# Substitutions in a helical minibinder against aldoketomutase

The target was aldoketomutase, also known as glyoxalase I, and the sequence used may represent a single domain.

Target sequence: MPLIHTCYRIFEIERSVKFYEALGFEEVRRAPIRDEAINVFMNMPGDEGDGGPRLELTYNVGRDEPYDIGTGYGHIAITASDLDATLGRLAEQGIAPEKAPYRVREGGSRLCFVRDPDGYRIEIIEKVGPA

The binding site consisted of a surface helix and the loop following it, which a 64-residue minibinder engaged with two helices.

Starting binder sequence: SPEEEEFRALAYMVRLHAKALSKILKKIEESGEYPAEDLDQARRIAEAYLKITRDFLEAIKRVQ

In silico complex, binder last:
Amino acid sequence: MPLIHTCYRIFEIERSVKFYEALGFEEVRRAPIRDEAINVFMNMPGDEGDGGPRLELTYNVGRDEPYDIGTGYGHIAITASDLDATLGRLAEQGIAPEKAPYRVREGGSRLCFVRDPDGYRIEIIEKVGPA
Amino acid sequence: SPEEEEFRALAYMVRLHAKALSKILKKIEESGEYPAEDLDQARRIAEAYLKITRDFLEAIKRVQ
């Protein structure tokens, strides 16, 4: 049984959709939940298999305060085939990584962390390929 | 060296944000208007650019 999605509560729909599109996600659908919320489902190309959309963004109608993510949340991770291109698209939204890309070990993949518009951390790992 | 790698990574990030800022400012200038959405985008890019530039200045010190 596959993991289906991670759910993030978001304060503004289009802001978050633009952010995740810069990471390579595509919006699959949006669905109202009565008059209380809107769920926006997003997925990476190639993740369409049996798992369905990997990301659920929930906009709650009528909320007027940003969410408190707390101290215990970690992150999700994605790969990028071209980290520089991804970072360029994020820069156009005024989003920089927490630190410039780095490697954990010699010969390893470059990686960095970004925060989405609501503060959720996303680890971006460059896919290592043949030289 | 780790210091030289950090310098190059930050220098690249500076160039990316400078390019993004130049692009949005050119859009605003060419339109002759000040749409709130474009000003907000410019503000967000400029704020990121300041943060990255501060880190870059520290990286310069480390490679001297």

The target helix ran from about Asp84 to Gln93, and the loop began at Gly94. All structures and binding effects were predicted computationally, and none was measured. Each variant was compared with its parent, the best design up to that point.

## 1. Ile45 to His

In the binder's second helix, Ile45 rested against target Glu92 and Gly94. Replacing it with His was predicted to diminish binding sharply. The variant could not be placed reliably on the target, perhaps because a polar ring fitted poorly where an aliphatic side chain had covered the end of the target helix.

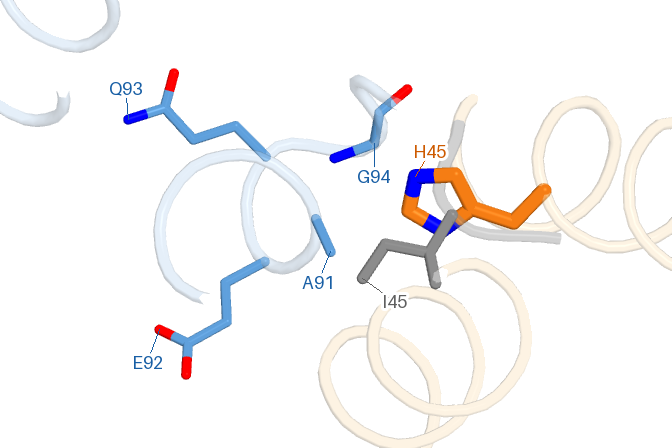
Ile45 to His near target Glu92 and Gly94, with the old side chain in gray, the new one in orange and target residues in blue. The close-ups each come from a single predicted structure, whose polar contacts are dashed; some don't hold up in repeat predictions, and the text doesn't count them.

## 2. Lys23 to Ala

Lys23, in the binder's first helix, formed a salt bridge with target Glu92. Ala was predicted to be tolerated without gain, so the parent stayed. The bridge disappeared, as did the contact between binder Ala20 and Glu92. Exposed charge pairs often contribute little because water competes for both partners, which may have applied here.

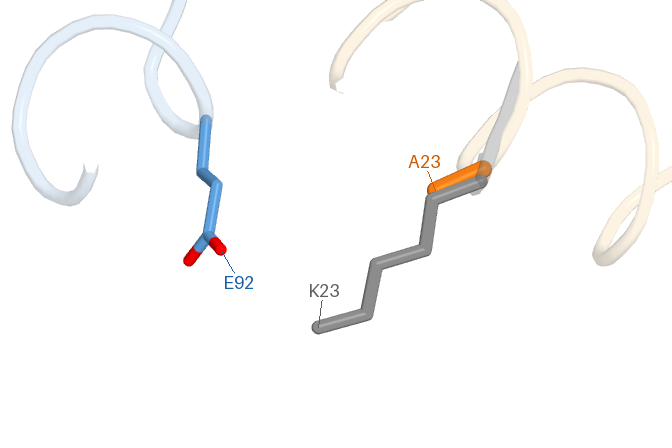
Lys23 to Ala beside target Glu92.

## 3. Met13 to Phe

Met13, in the binder's first helix, lay against target Leu87 and Pro97. The substitution to Phe was computed to be unfavorable. No dependable binding arrangement emerged, suggesting that this hydrophobic patch could not readily accommodate a rigid aromatic ring.

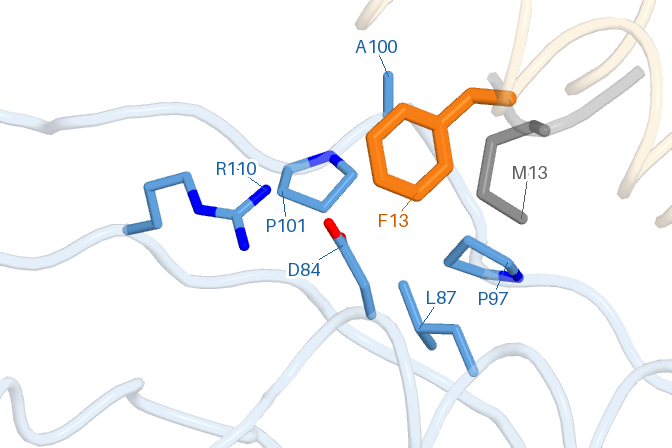
Met13 to Phe among target Leu87, Pro97 and Ala100.

## 4. Met13 to Leu

The same binder methionine, touching target Leu87 and Pro97, was changed to Leu. This was predicted to boost binding, and the variant became the parent. Leu13 settled against target Pro97 and Ala100. Leucine has fewer rotatable bonds than methionine and may have covered the nonpolar loop surface at a smaller cost in flexibility.

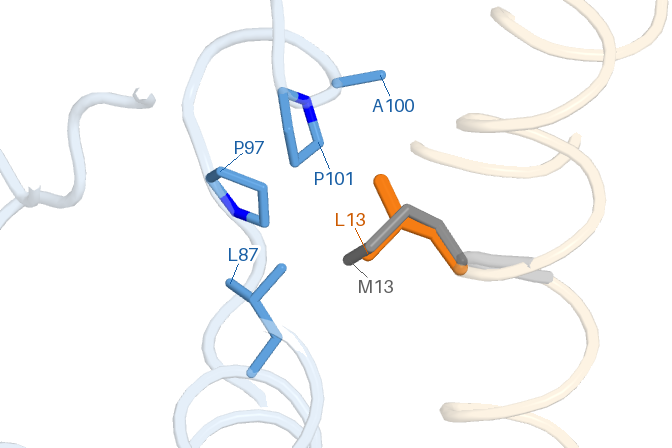
Met13 to Leu with target Leu87, Pro97 and Ala100.

## 5. Leu16 to Glu

Binder Leu16, which met target Leu87 and Gly88 from the first helix, was replaced by Glu. The substitution was predicted to be advantageous and was carried forward. Glu16 kept only the Gly88 contact, while binder Tyr12 gained a hydrogen bond to the backbone of target Asp84. The benefit may therefore have been indirect, arising from a better placed tyrosine.

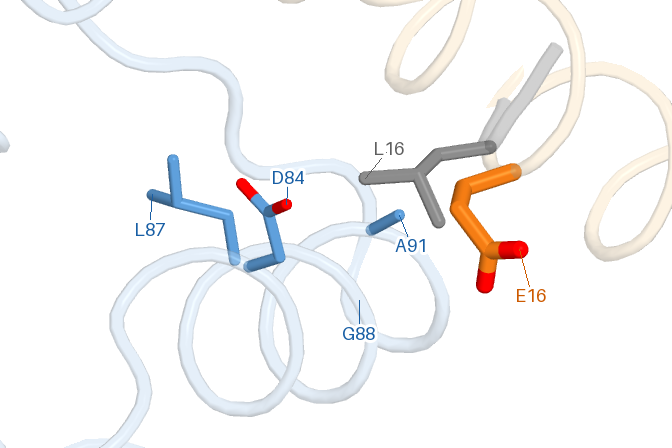
Leu16 to Glu facing target Asp84, Leu87 and Gly88.

## 6. Glu6 to Ile and Ile45 to Ser

Binder Glu6, in the first helix, only grazed target Ala100, whereas Ile45 covered target Glu92 and Gly94. Changing them to Ile and Ser, respectively, was computed to be highly unfavorable. The complex could no longer be modelled with confidence. Loss of nonpolar bulk at position 45 was a plausible cause given variant 1, but neither substitution was tested alone.

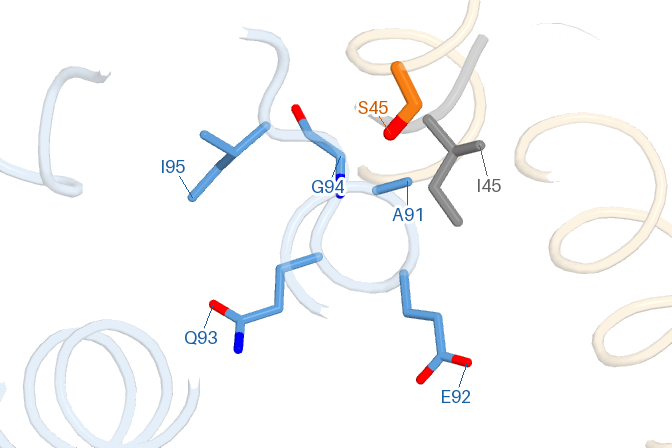
Ile45 to Ser near target Glu92 and Gly94, with the variant superimposed on the parent's pose.

## 7. Leu13 to Gly

In the current parent, binder Leu13 contacted target Leu87 and Pro97. Gly in its place was predicted to be severely damaging, and the binder's position became uncertain. Glycine removes the side chain and tends to destabilize helices, and either effect could have contributed.

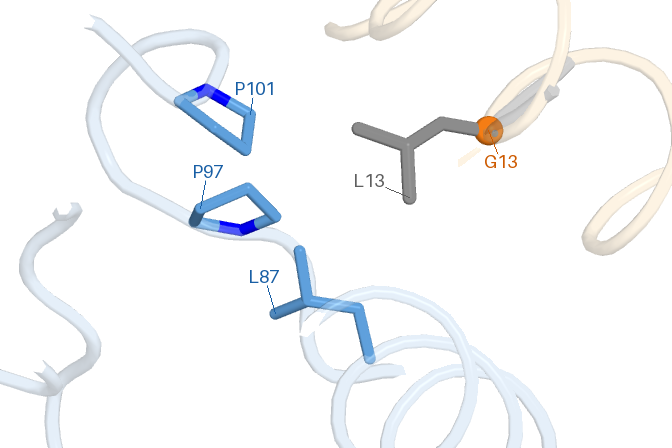
Leu13 to Gly by target Leu87 and Pro97, with the variant overlaid on the parent's pose.

## 8. His17 to Asn and Val63 to Leu

His17, in the binder's first helix, sat against target Ala91 and Ala96, while Val63, at the end of the second, had no consistent partner on the target. Asn17 and Leu63 together were predicted to diminish binding. Asn17 only brushed Ala91, and Leu63 remained outside the interface. Poorer coverage of the two alanines seemed the likelier cause, although an effect of Leu63 could not be excluded.

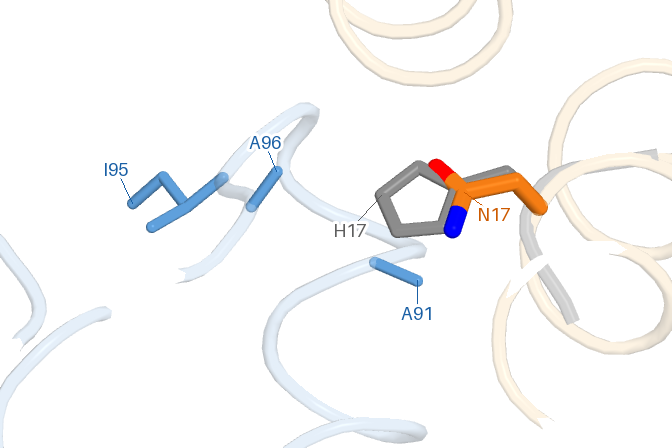
His17 to Asn opposite target Ala91 and Ala96.

## 9. Leu10 to Ala and Ile52 to Val

Two binder side chains were shortened: Leu10, which reached target Ala100 from the first helix, and Ile52, which reached target Ala96 from the second. The pair was computed to be favorable and gave the new parent. Ala10 and Val52 made only glancing contact with those alanines, so the contacts did not explain the gain.

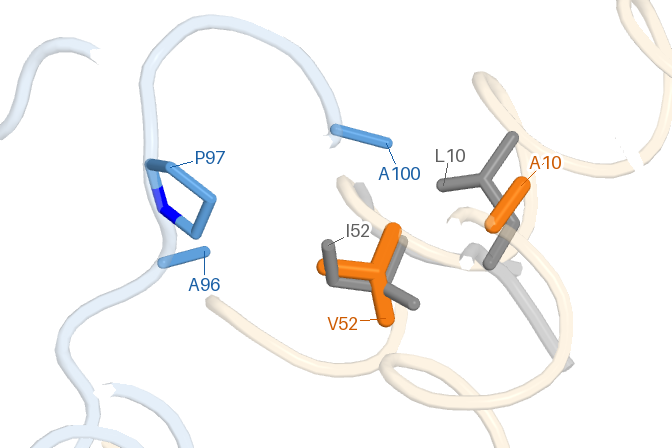
Leu10 to Ala and Ile52 to Val around target Ala96, Pro97 and Ala100.

## 10. Tyr12 to Thr

Binder Tyr12 leaned on target Asp84 and hydrogen-bonded to its backbone. With Thr there, predicted binding was essentially unchanged, and the parent was retained. Thr12 still touched Asp84 but lacked the hydrogen bond, suggesting that both the bond and the ring were dispensable in this background.

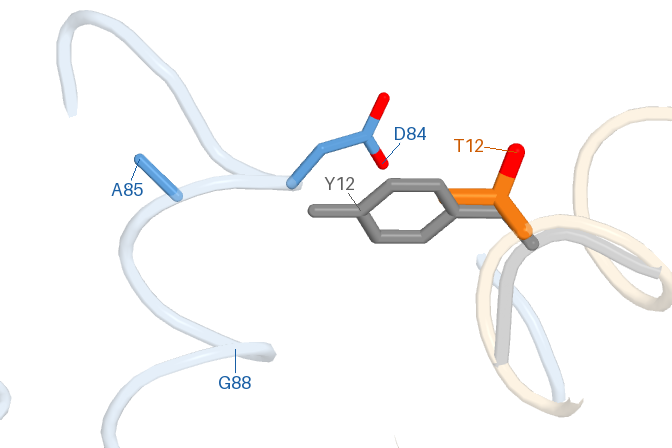
Tyr12 to Thr next to target Asp84, Ala85 and Gly88.

## 11. Gln41 to Trp and Ala48 to Leu

On the binder's second helix, Gln41 hydrogen-bonded to the backbone of target Glu92, and Ala48 lay against target Gly94. Introducing Trp41 and Leu48 was predicted to diminish binding greatly. No reliable complex was obtained. This helix ran close to the target backbone and probably had little room for added bulk, though the two effects could not be separated.

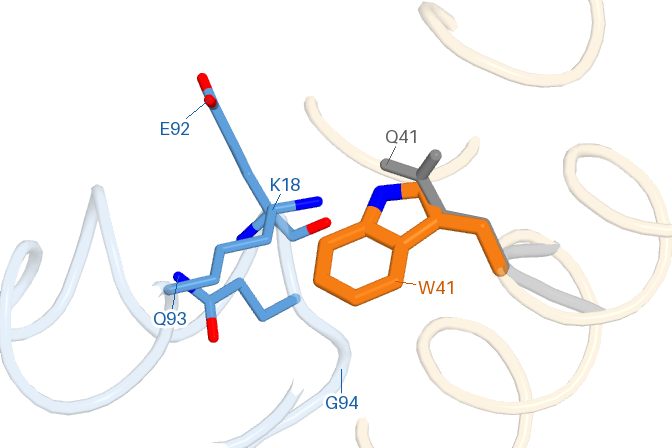
Gln41 to Trp near target Glu92, Gln93 and Gly94, with the variant aligned to the parent's pose.

## 12. Leu13 to Phe

Binder Leu13 now nestled among target Leu87, Pro97 and Ala100. Exchanging it for Phe was computed to be strongly unfavorable. As in variant 3, the binding mode was left unresolved, consistent with a limit on side-chain size or shape at this spot.

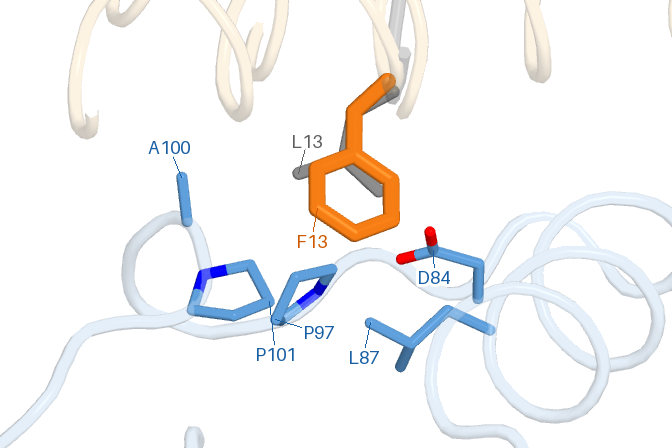
Leu13 to Phe amid target Leu87, Pro97 and Ala100.

## 13. Glu5 to Arg

Near the start of the binder's first helix, Glu5 lay alongside target Arg103 and formed a salt bridge with it. Reversing the charge with Arg was predicted to be very damaging. Arg5 found a salt bridge with target Glu106 but also brought its positive charge close to Arg103. That repulsion, together with the loss of the original bridge, probably outweighed the new pairing.

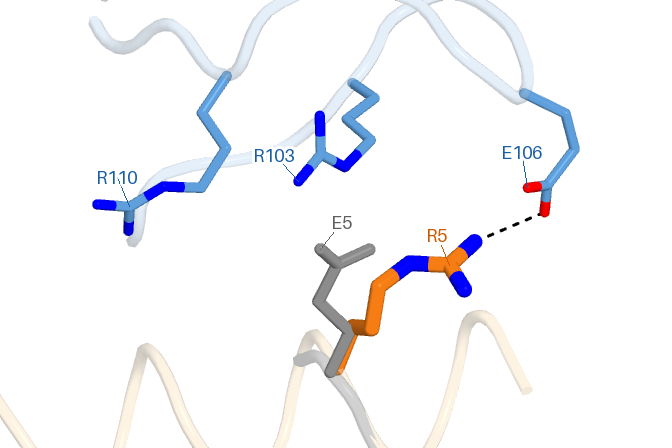
Glu5 to Arg with target Arg103, Glu106 and Arg110.

## 14. Leu13 to Gln

Gln replaced binder Leu13 at its contact with target Leu87, Pro97 and Ala100. The change was predicted to diminish binding. Gln13 reached Pro97 and Ala100 but not Leu87. Binder Tyr12 also lost its hydrogen bond to target Asp84, and binder Glu16 its contact with target Gly88. A polar amide likely suited the hydrophobic patch poorly and unsettled its neighbors.

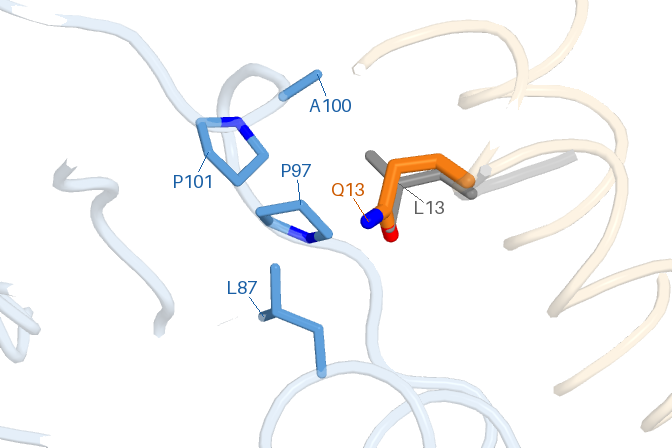
Leu13 to Gln beside target Leu87, Pro97 and Ala100.

## 15. Leu13 to Ile and His17 to Trp

Binder Leu13, on target Leu87, Pro97 and Ala100, became Ile, while binder His17, on target Ala91 and Ala96, became Trp. The combination was computed to be highly unfavorable, and modelling gave no trustworthy placement. The large indole, the branch near isoleucine's backbone, or both may have disrupted the fit at the center of the interface.

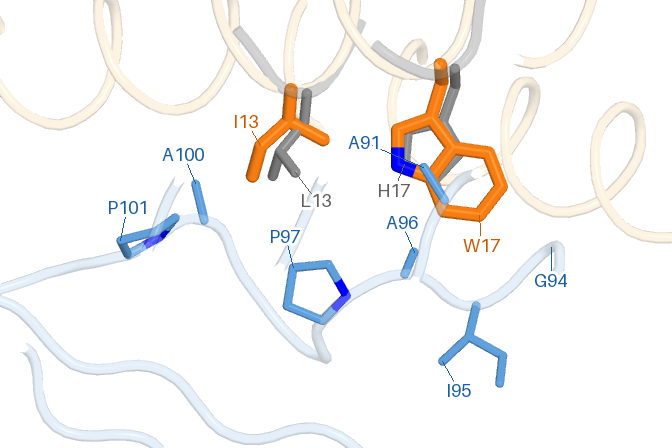
Leu13 to Ile and His17 to Trp facing target Ala91, Ala96, Pro97 and Ala100.

## 16. Ala9 to Phe and Glu16 to Gln

In the binder's first helix, Ala9 skimmed target Ala100 and Pro101, and Glu16 touched target Gly88. Substituting Phe and Gln, respectively, was predicted to be damaging. Phe9 engaged target Pro101 and Arg110, but Gln16 made only faint contacts with target Asp84, Gly88 and Ala91, and binder Tyr12 lost its hydrogen bond to Asp84. The new loop contacts apparently did not offset a looser fit along the target helix.

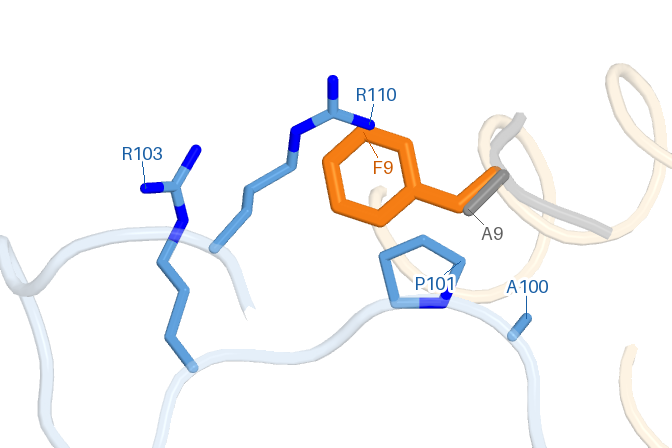
Ala9 to Phe near target Ala100, Pro101 and Arg110.

## 17. Tyr12 to Thr and Glu16 to Ile

Binder Tyr12, which touched and hydrogen-bonded to target Asp84, became Thr, and binder Glu16, against target Gly88, became Ile. Together they were predicted to boost binding, and both were carried forward.

Ile16 rested on target Asp84 and Leu87, while Thr12 hardly reached Asp84. Binder Leu13 lost contact with Leu87, and binder Glu5 kept its salt bridge to target Arg103 without the close packing. Because Thr12 alone had been neutral in the same parent, the gain pointed to Ile16, at least alongside Thr12, probably through hydrophobic contact with Leu87.

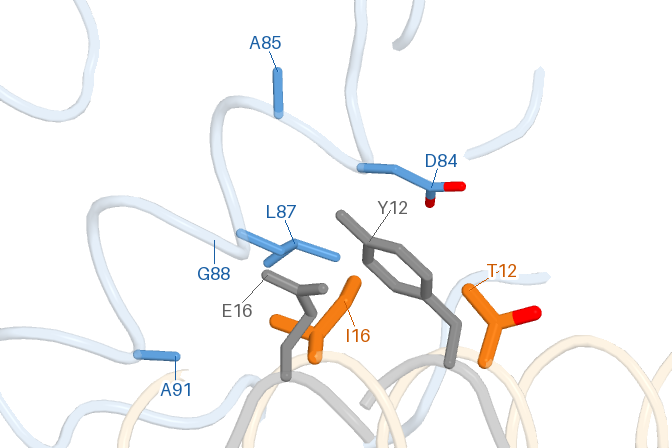
Tyr12 to Thr and Glu16 to Ile along target Asp84, Leu87 and Gly88.

## 18. Ile16 to Leu and Lys23 to Ser

Binder Ile16 contacted target Asp84 and Leu87, and binder Lys23 paired with target Glu92. Leu16 and Ser23 were predicted to be tolerated but offered no advantage, so the parent stayed. Leu16 met target Leu87 and Gly88, binder Leu13 regained Leu87, and Ser23 made no lasting contact. In line with variant 2, the salt bridge seemed expendable, and the two aliphatic residues appeared comparable at position 16.

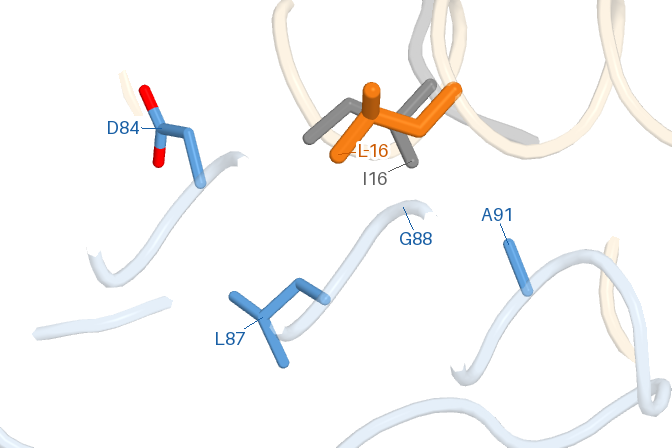
Ile16 to Leu opposite target Asp84, Leu87 and Gly88.

## The best design

Variant 17 was the best overall and was predicted to bind far better than the starting design. It carried Leu10 to Ala, Tyr12 to Thr, Met13 to Leu, Leu16 to Ile and Ile52 to Val, and its interface was modelled with confidence.

Final binder sequence: SPEEEEFRAAATLVRIHAKALSKILKKIEESGEYPAEDLDQARRIAEAYLKVTRDFLEAIKRVQ

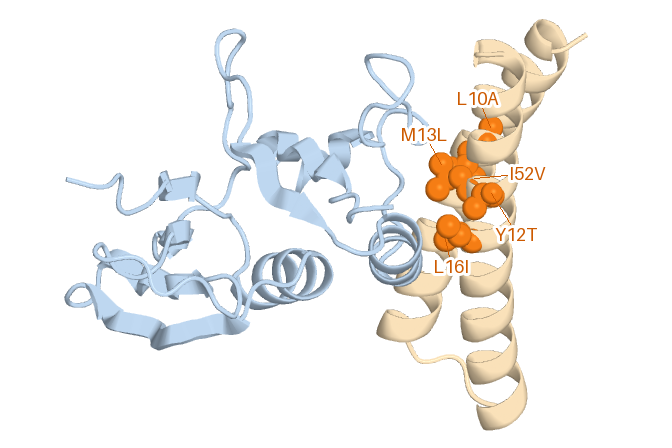
The whole final complex, with the target in pale blue, the binder in pale orange and side chains that differ from the start as orange spheres.

## What the target wants from a binder

On the binder's first helix, the predictions favored medium-sized aliphatic side chains over target Leu87, Pro97 and Ala100. Leu at position 13 outperformed Met, Phe, Gly and Gln. Position 16 appeared to depend on its surroundings: Glu beat Leu in an early parent with Tyr12, whereas Ile, and probably Leu, did better later with Thr12. The predictions also favored keeping His17 over target Ala91 and Ala96, and an acidic residue at position 5 opposite target Arg103.

On the second helix, they favored Ile45 and a small Ala48 against target Glu92 and Gly94. Binder Gln41, Arg44 and Lys51 supplied hydrogen bonds to the target backbone, although none was tested alone. Smaller residues at binder positions 10 and 52 were favored as a pair, while the Tyr12 ring and the Lys23 salt bridge appeared optional.

The predictions argued against a positive charge at binder position 5, polar residues at 45, and an aromatic, polar or absent side chain at 13. Variants with added bulk at 9, 17, 41 or 48 also fared poorly, though that evidence came only from paired substitutions.